# Side-chain changes at a minibinder interface with SulA

The site addressed here on the cell division inhibitor SulA from Simiduia poses a mixed chemical problem. A binder must satisfy the backbone hydrogen bonds of a strand, cover the nonpolar face of an adjacent helix, and accommodate acidic and basic residues around both. The starting design is a 79-residue minibinder with one strand and four helices.

Target sequence: MATALQNLQEPTTLPRAQPAKVAPSRITELVIPSSEHQAVLLPMMRYLGDTNAHQWLTLISQSNQQQQPLKAHGVNPHTLRVIQAQSTHDVLWMTWEALSNGTSHTVIAELGPQPQDVLKELERAAAEGNCRLILVRCRSN

Starting binder: MKTLEIEFTEEEIKLIRKHPEAFYLFFVLFVVRDIFRAWFGDPDEYDEDLEERLEEELESFSEEEKELFESIYVRLASA

Computed backbone of the complex, before any changes:
Amino acid sequence: MATALQNLQEPTTLPRAQPAKVAPSRITELVIPSSEHQAVLLPMMRYLGDTNAHQWLTLISQSNQQQQPLKAHGVNPHTLRVIQAQSTHDVLWMTWEALSNGTSHTVIAELGPQPQDVLKELERAAAEGNCRLILVRCRSN
Amino acid sequence: MKTLEIEFTEEEIKLIRKHPEAFYLFFVLFVVRDIFRAWFGDPDEYDEDLEERLEEELESFSEEEKELFESIYVRLASA
């Protein structure tokens, strides 16, 4: 047990994720093999929900994202905003608005792959609002 | 433009679902610090309590689960 943790904690012995490119993107894409992506998001949302008391952690999805299960798994309900959208177009529009308007520190959006010109617009919106975007998509559509 | 892309397998999802506290501590200690550091800054201090708590959670892992957990770290750290 301790040996495995020690190996994980010794960055000098393993390749490390590079902390920055010259101009690091504000967008992270999470690719998940099934629609049950809450398992991956819960630990992230638990952390992110407690990092800033003055701005939202915003979750945007077409699916019914129940706040009660998120609260039960330790996600802070006081800084969490869950928005259910009716279409892919609405997810994209709401994401752009939430990124750009300065009210959220992080937006998590369930949205399929997007073309480069759309990603550039989202990057600009995130920069304008000083926000970060996590796009969650399922590998098998 | 190039985004950061992180992909999970079905076995990894099952492990995370089974051990949510271990993965919360993992994300706080390693994954969030290394992968999203540009977004949130480096932590101001190392927290030994988190490390001990993660070790305690890992004690309940089977040998296969420990190998999978280690492979998750290596793969994410090299992305």

All structures and outcomes are computational predictions, and none has been confirmed by experiment. Each variant is compared with the baseline, the best design up to that point. Target residues are labeled as such, and all others belong to the binder.

## The paired strand and neighboring helices

With Glu5 to Arg, Glu21 to Val, Tyr24 to Glu and Phe69 to Leu included, the binder is predicted to track the baseline closely. Position 5 escapes like-charge proximity to target Glu29, but its salt bridge with target Arg137 becomes a like-charge pairing. The salt bridge to target Arg46 passes from position 21 to Glu24, while position 69 releases target Leu8. These exchanges may roughly cancel.

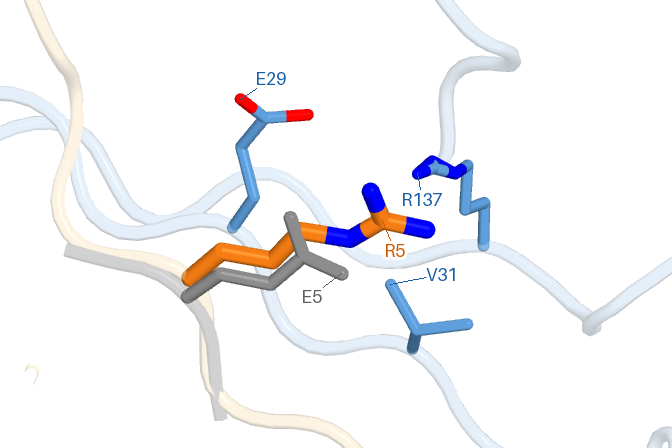
Glu5 to Arg beside target Glu29, Val31 and Arg137, with the old side chain gray, the new one orange and target residues blue. Only one of the repeated predictions is pictured each time, with dashes for its possible hydrogen bonds; the description keeps to bonds found in a majority of the models.

Introduced into the baseline, Phe8 to Tyr, Arg17 to Ile, Glu21 to Asn and Phe30 to Tyr barely alter predicted binding. In a shifted pose, Tyr8 still covers target Val40, although its backbone bonds to target His37 instead of Val31. Ile17 gives up the salt bridge with target Glu36 and reaches target His73. Asn21 holds target Arg46 by a hydrogen bond, and Tyr30 has no stable contact.

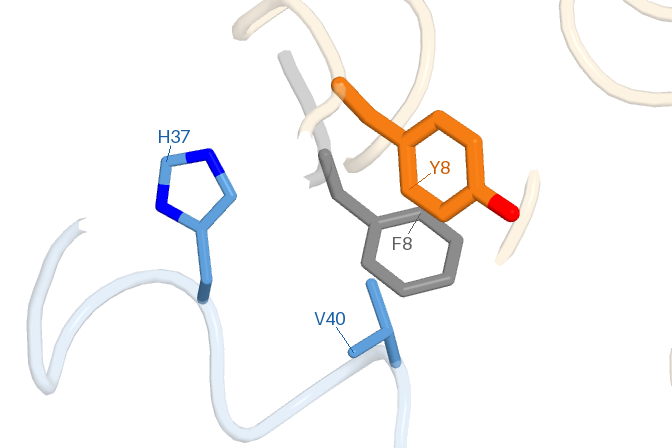
Phe8 to Tyr near target His37 and Val40, with the old binder laid onto the new pose.

The next variant carries Ile13 to Val and Glu45 to Ala, and its computed affinity is maintained. The shorter Val13 leaves target Ile32 and Val40, keeps target Pro33 and meets target Glu36. Position 45 makes no steady contact in either form, so a smaller branched residue appears sufficient at position 13.

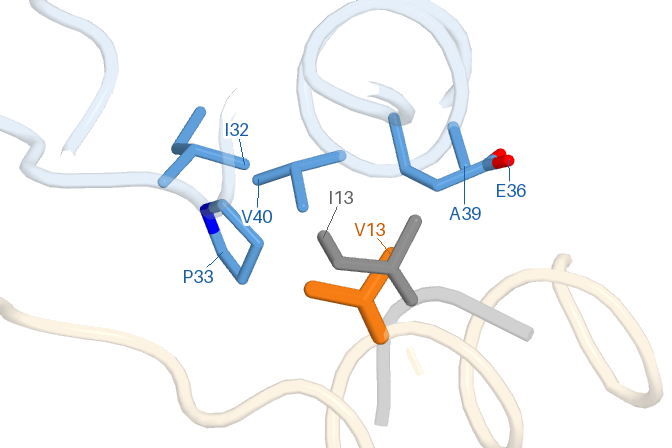
Ile13 to Val among target Ile32, Pro33, Glu36, Ala39 and Val40.

Modeled together, Leu4 to Gln, Glu21 to Tyr, Ala38 to Phe and Ala77 to Met appear to impair binding. Gln4 keeps its backbone bond to target Glu29 but loses the one to target Ile27, along with packing on target Thr28. Tyr21 forfeits the bridge to target Arg46, Phe38 reaches target Arg26, and Met77 finds no partner. As the pose moves, Ile16 also leaves target Val40, so the cost cannot be assigned to one change.

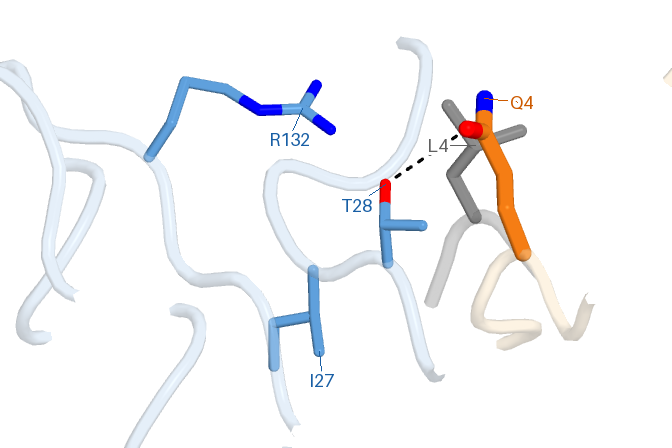
Leu4 to Gln near target Ile27, Thr28 and Arg132.

With Thr3 to Ile, Glu5 to Thr, Ile13 to Val and Tyr24 to Thr, the binder is expected to outbind the baseline. Ile3 drops a hydrogen bond to target Glu29 but keeps a nonpolar contact with target Ile27. Thr5 hydrogen-bonds to that glutamate, replacing a like-charge pairing at the price of the bridge to target Arg137. Thr24 retains target Tyr47 and trades target Arg46 for Pro43. Val13 behaves as it did in the earlier neutral variant, which suggests that the gain lies among the other changes. All four are carried forward.

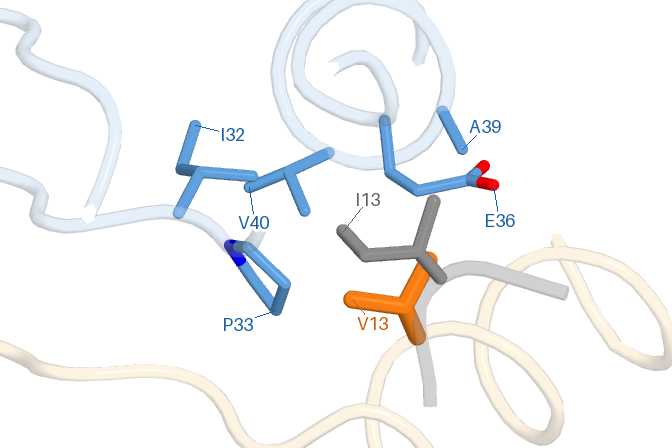
Ile13 to Val with target Ile32, Pro33, Glu36, Ala39 and Val40.

## The interface rim and the central helix

Placed in this new baseline, Met1 to Arg, Phe36 to Gln, Ala38 to Ile and Glu55 to Leu leave predicted binding about the same. Arg1 still touches target Glu123 but loses packing on target Leu119 and Lys120 and a backbone bond to target Gln116. Leu55 gains target Leu8, possibly compensating, while positions 36 and 38 make no lasting contact.

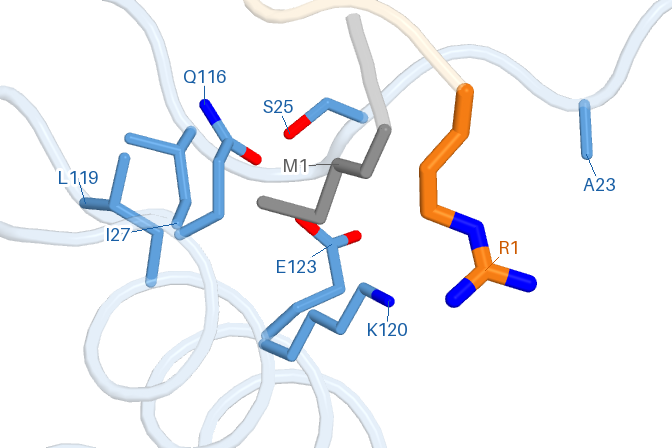
Met1 to Arg near target Gln116, Leu119, Lys120 and Glu123.

For Glu10 to Arg, Asp34 to Glu, Glu70 to Arg and Ala79 to Val, computed affinity worsens. Arg10 leaves target Pro33 and the like charge of target Glu36 to hydrogen-bond with target Asn141. Arg70 gains target Leu8, and the other two positions remain unengaged. The pose shifts, but these contacts do not clearly explain the decline.

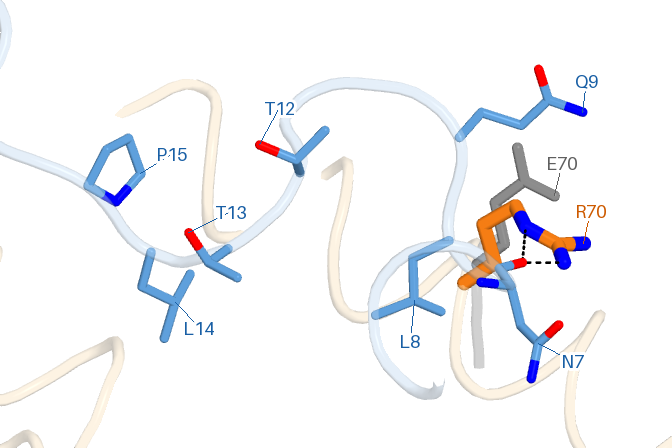
Glu70 to Arg beside target Asn7, Leu8, Gln9 and Leu14.

Pro20 to Glu and Phe27 to Glu, modeled as a pair, appear to weaken binding. Position 20 only grazes target Pro43 and Arg46 in either form. Phe27 rests on target Met44, whereas Glu27 has no steady partner, and Ile35 slips off target Arg132. A carboxylate is a poor match for this nonpolar surface and is the likelier cause, although the change is not isolated.

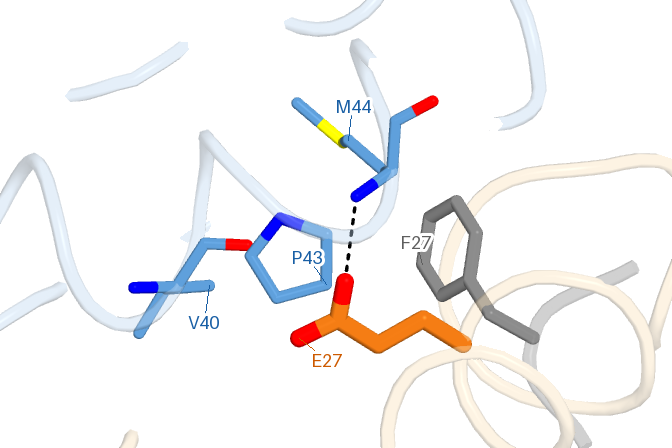
Phe27 to Glu facing target Val40, Pro43 and Met44.

## The strand and the nonpolar patch beside it

With Ile6 to Trp, Phe8 to Glu, Glu67 to Val and Tyr73 to Met, the binder is predicted to fall far below the baseline. No reliable bound arrangement emerges, so only the former contacts can be read. Ile6 and Phe8 both lie on target Leu30 and pair with the target strand, and Phe8 also covers target Val40. Positions 67 and 73 make little or no contact. A bulky indole and a charge in the snug nonpolar patch plausibly disrupt the pairing.

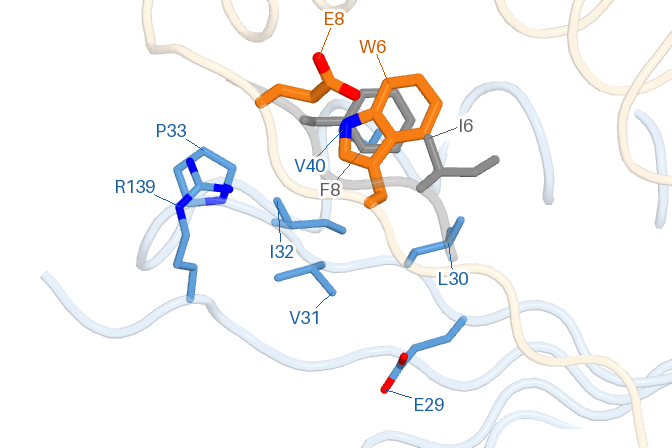
Ile6 to Trp and Phe8 to Glu near target Leu30, Val31 and Val40, with the variant laid onto the earlier design's pose.

Swapped into the baseline, Leu4 to Met and Trp39 to Tyr have little effect on predicted binding. Met4 reproduces the packing on target Thr28 and the backbone bond to target Glu29. The smaller Tyr39 only brushes target Asn130, where the tryptophan sat more closely, suggesting that this contact contributes little.

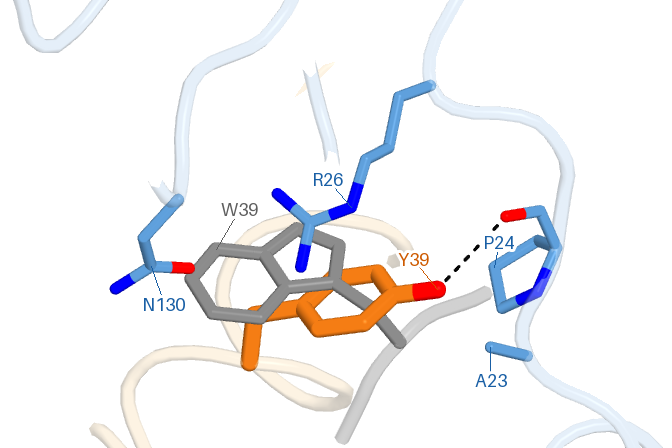
Trp39 to Tyr near target Pro24, Arg26 and Asn130, with the old binder laid onto the new pose.

Another variant combines Glu7 to Leu, Glu51 to Lys, Glu67 to Met and Ala77 to Pro, and computed affinity holds steady. Leu7 lies against target Val31 as the glutamate does. The other three new residues have no persistent target contact, which is consistent with the tolerance of even a charge reversal at position 51.

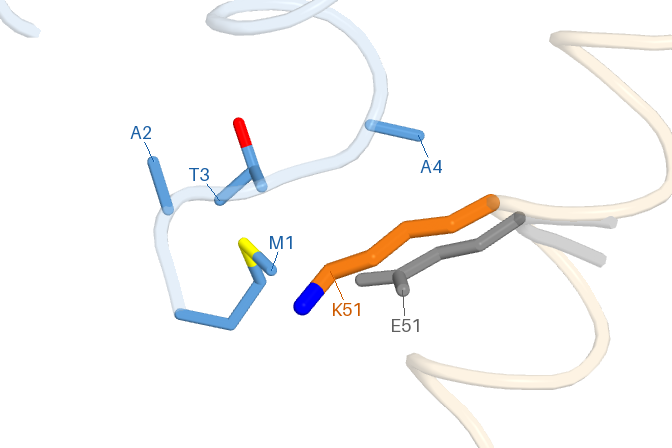
Glu51 to Lys near target Met1, Ala2, Thr3 and Ala4.

When Phe8 to Tyr, Ile16 to Thr, Phe27 to Leu and Glu55 to Gln are modeled, binding appears to suffer. Tyr8 keeps its backbone bonds and target Val40 but loses target Leu30. Thr16 and Leu27 now only skim target Val40 and Met44, respectively, and Gln55 remains marginal. Because Tyr8 occurs in an earlier neutral variant, thinner packing at positions 16 and 27 is the more plausible cause. A new salt bridge from Glu51 to target Arg16 does not make up the difference.

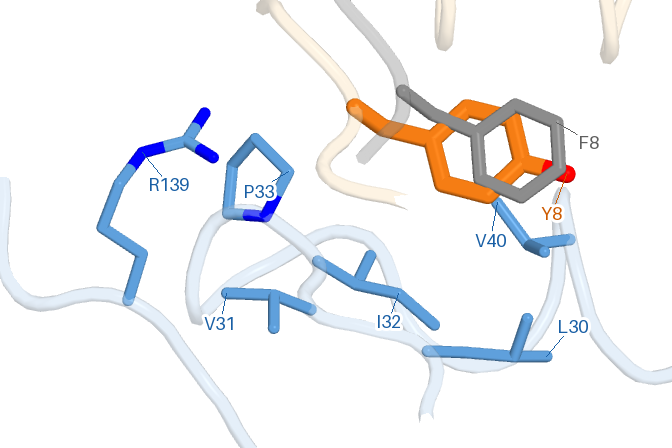
Phe8 to Tyr among target Leu30, Val31, Val40 and Arg139.

With Glu7 to Val and Thr9 to Gln, the binder is expected to match the baseline closely. Val7 preserves the contact with target Val31, and position 9 stays at the fringe, near target Arg139. Position 7 thus seems to accept acidic and aliphatic side chains alike.

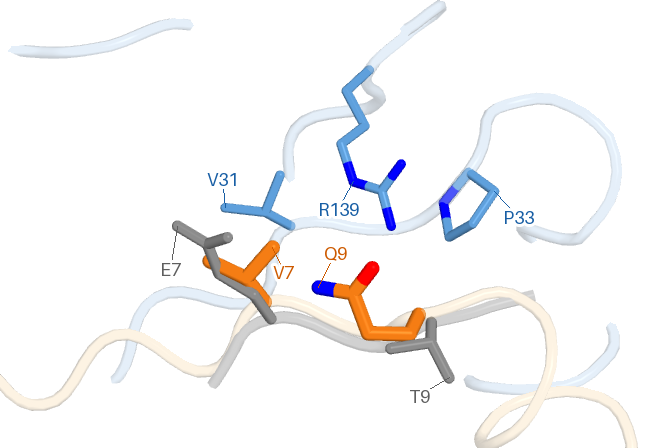
Glu7 to Val and Thr9 to Gln beside target Val31, Pro33 and Arg139.

## The fourth helix and the start of the strand

Added to the baseline, Glu67 to Ala and Leu76 to Ala boost predicted binding. Neither alanine has a steady target contact, and of the old residues only Leu76 grazes the target, at Ala20. In the shifted pose, binder Val31 gains target Ile134, while Leu58 and Phe69 gain target Leu14. The benefit may therefore be indirect, arising from how the helices settle. Both changes are kept.

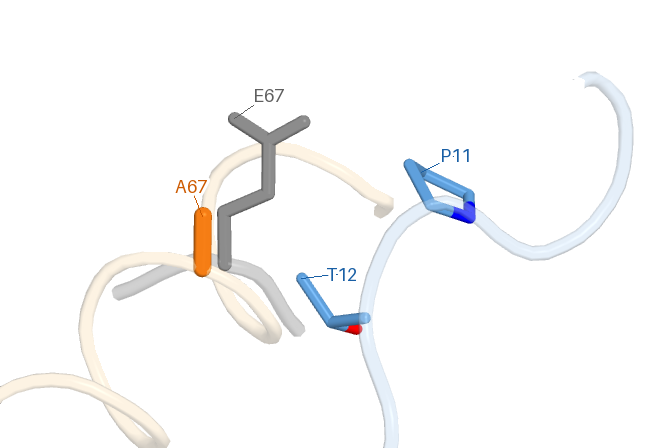
Glu67 to Ala near target Pro11 and Thr12.

With Ile3 to Thr, Thr5 to Lys, Ala67 to Lys and Tyr73 to Lys, computed affinity declines. Thr3 regains its hydrogen bond to target Glu29, but Lys5 loses its own and sits near the like charge of target Arg137. Lys73 abandons the tyrosine's packing on target Leu14, Pro15 and Ala17 and its hydrogen bonds to that loop's backbone. Lys67 stays unengaged, and Leu58 and Phe69 release target Leu14. Losses at the loop and the strand may both contribute.

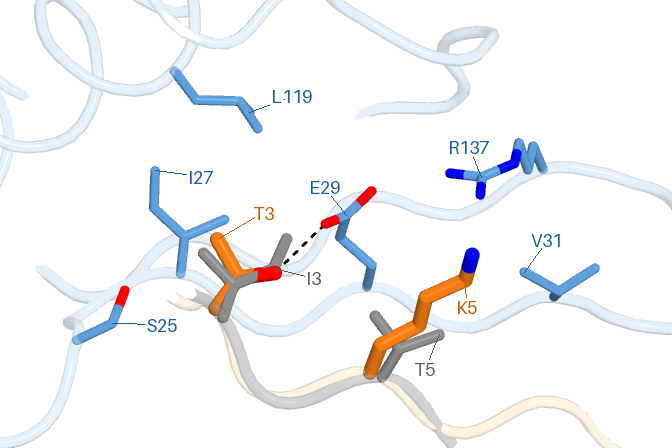
Ile3 to Thr and Thr5 to Lys near target Ile27, Glu29, Val31 and Arg137.

Modeled as a pair, Leu4 to Lys and Val28 to Ile appear to enhance binding. Lys4 keeps the backbone bond to target Glu29 but no longer packs on target Thr28, and Thr24 leaves target Pro43. Ile28 contacts target Tyr47 as the valine does. Its extra carbon may cover the ring better, but the contacts do not establish the source of the gain. Both changes are retained.

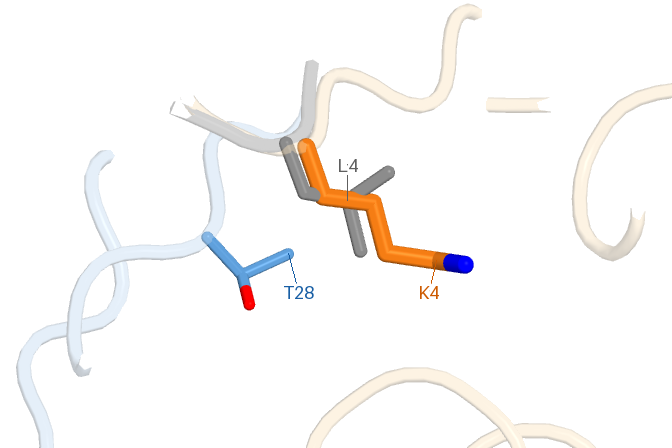
Leu4 to Lys beside target Thr28.

## The assembled interface

This last variant is the best overall, with a confidently modeled interface and far better predicted binding than the start. It carries Ile3, Lys4, Thr5, Val13, Thr24, Ile28, Ala67 and Ala76.

Final binder: MKIKTIEFTEEEVKLIRKHPEAFTLFFILFVVRDIFRAWFGDPDEYDEDLEERLEEELESFSEEEKALFESIYVRAASA

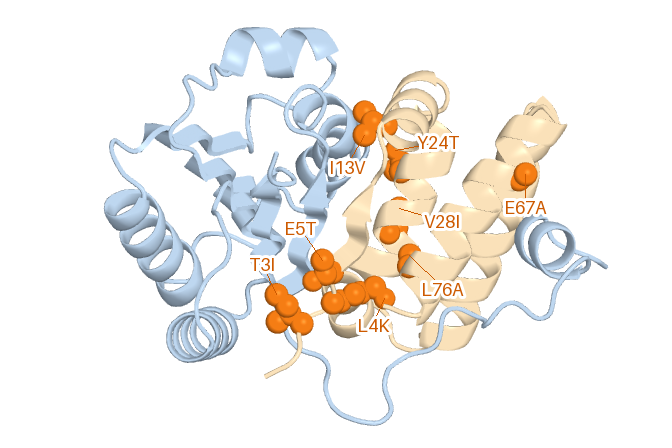
The whole final complex, with the target pale blue, the binder pale orange and side chains that differ from the start as orange spheres.

The predictions favor a binder strand whose backbone, at positions 4, 6 and 8, pairs with target Glu29 and Val31. It is best served by a branched aliphatic residue at 6 and phenylalanine at 8, covering target Leu30 and Val40. A small hydroxyl side chain at 5 suits target Glu29 without placing a charge near target Arg137, while positions 4 and 7 accept varied chemistry.

Against the target helix, the models favor nonpolar packing from Val13, Ile16, Phe27 and Ile28 across target Pro33, Val40, Pro43, Met44 and Tyr47, with Thr24 alongside. On the fourth helix they favor alanines at 67 and 76 and retention of Tyr73, which in the final model lies on target Leu5 and Leu8. Although these inferences come from combined changes, the predictions argue against a bulky residue at 6, acidic residues at 8 or 27, smaller side chains at 16 and 27, and lysines introduced together at 5, 67 and 73.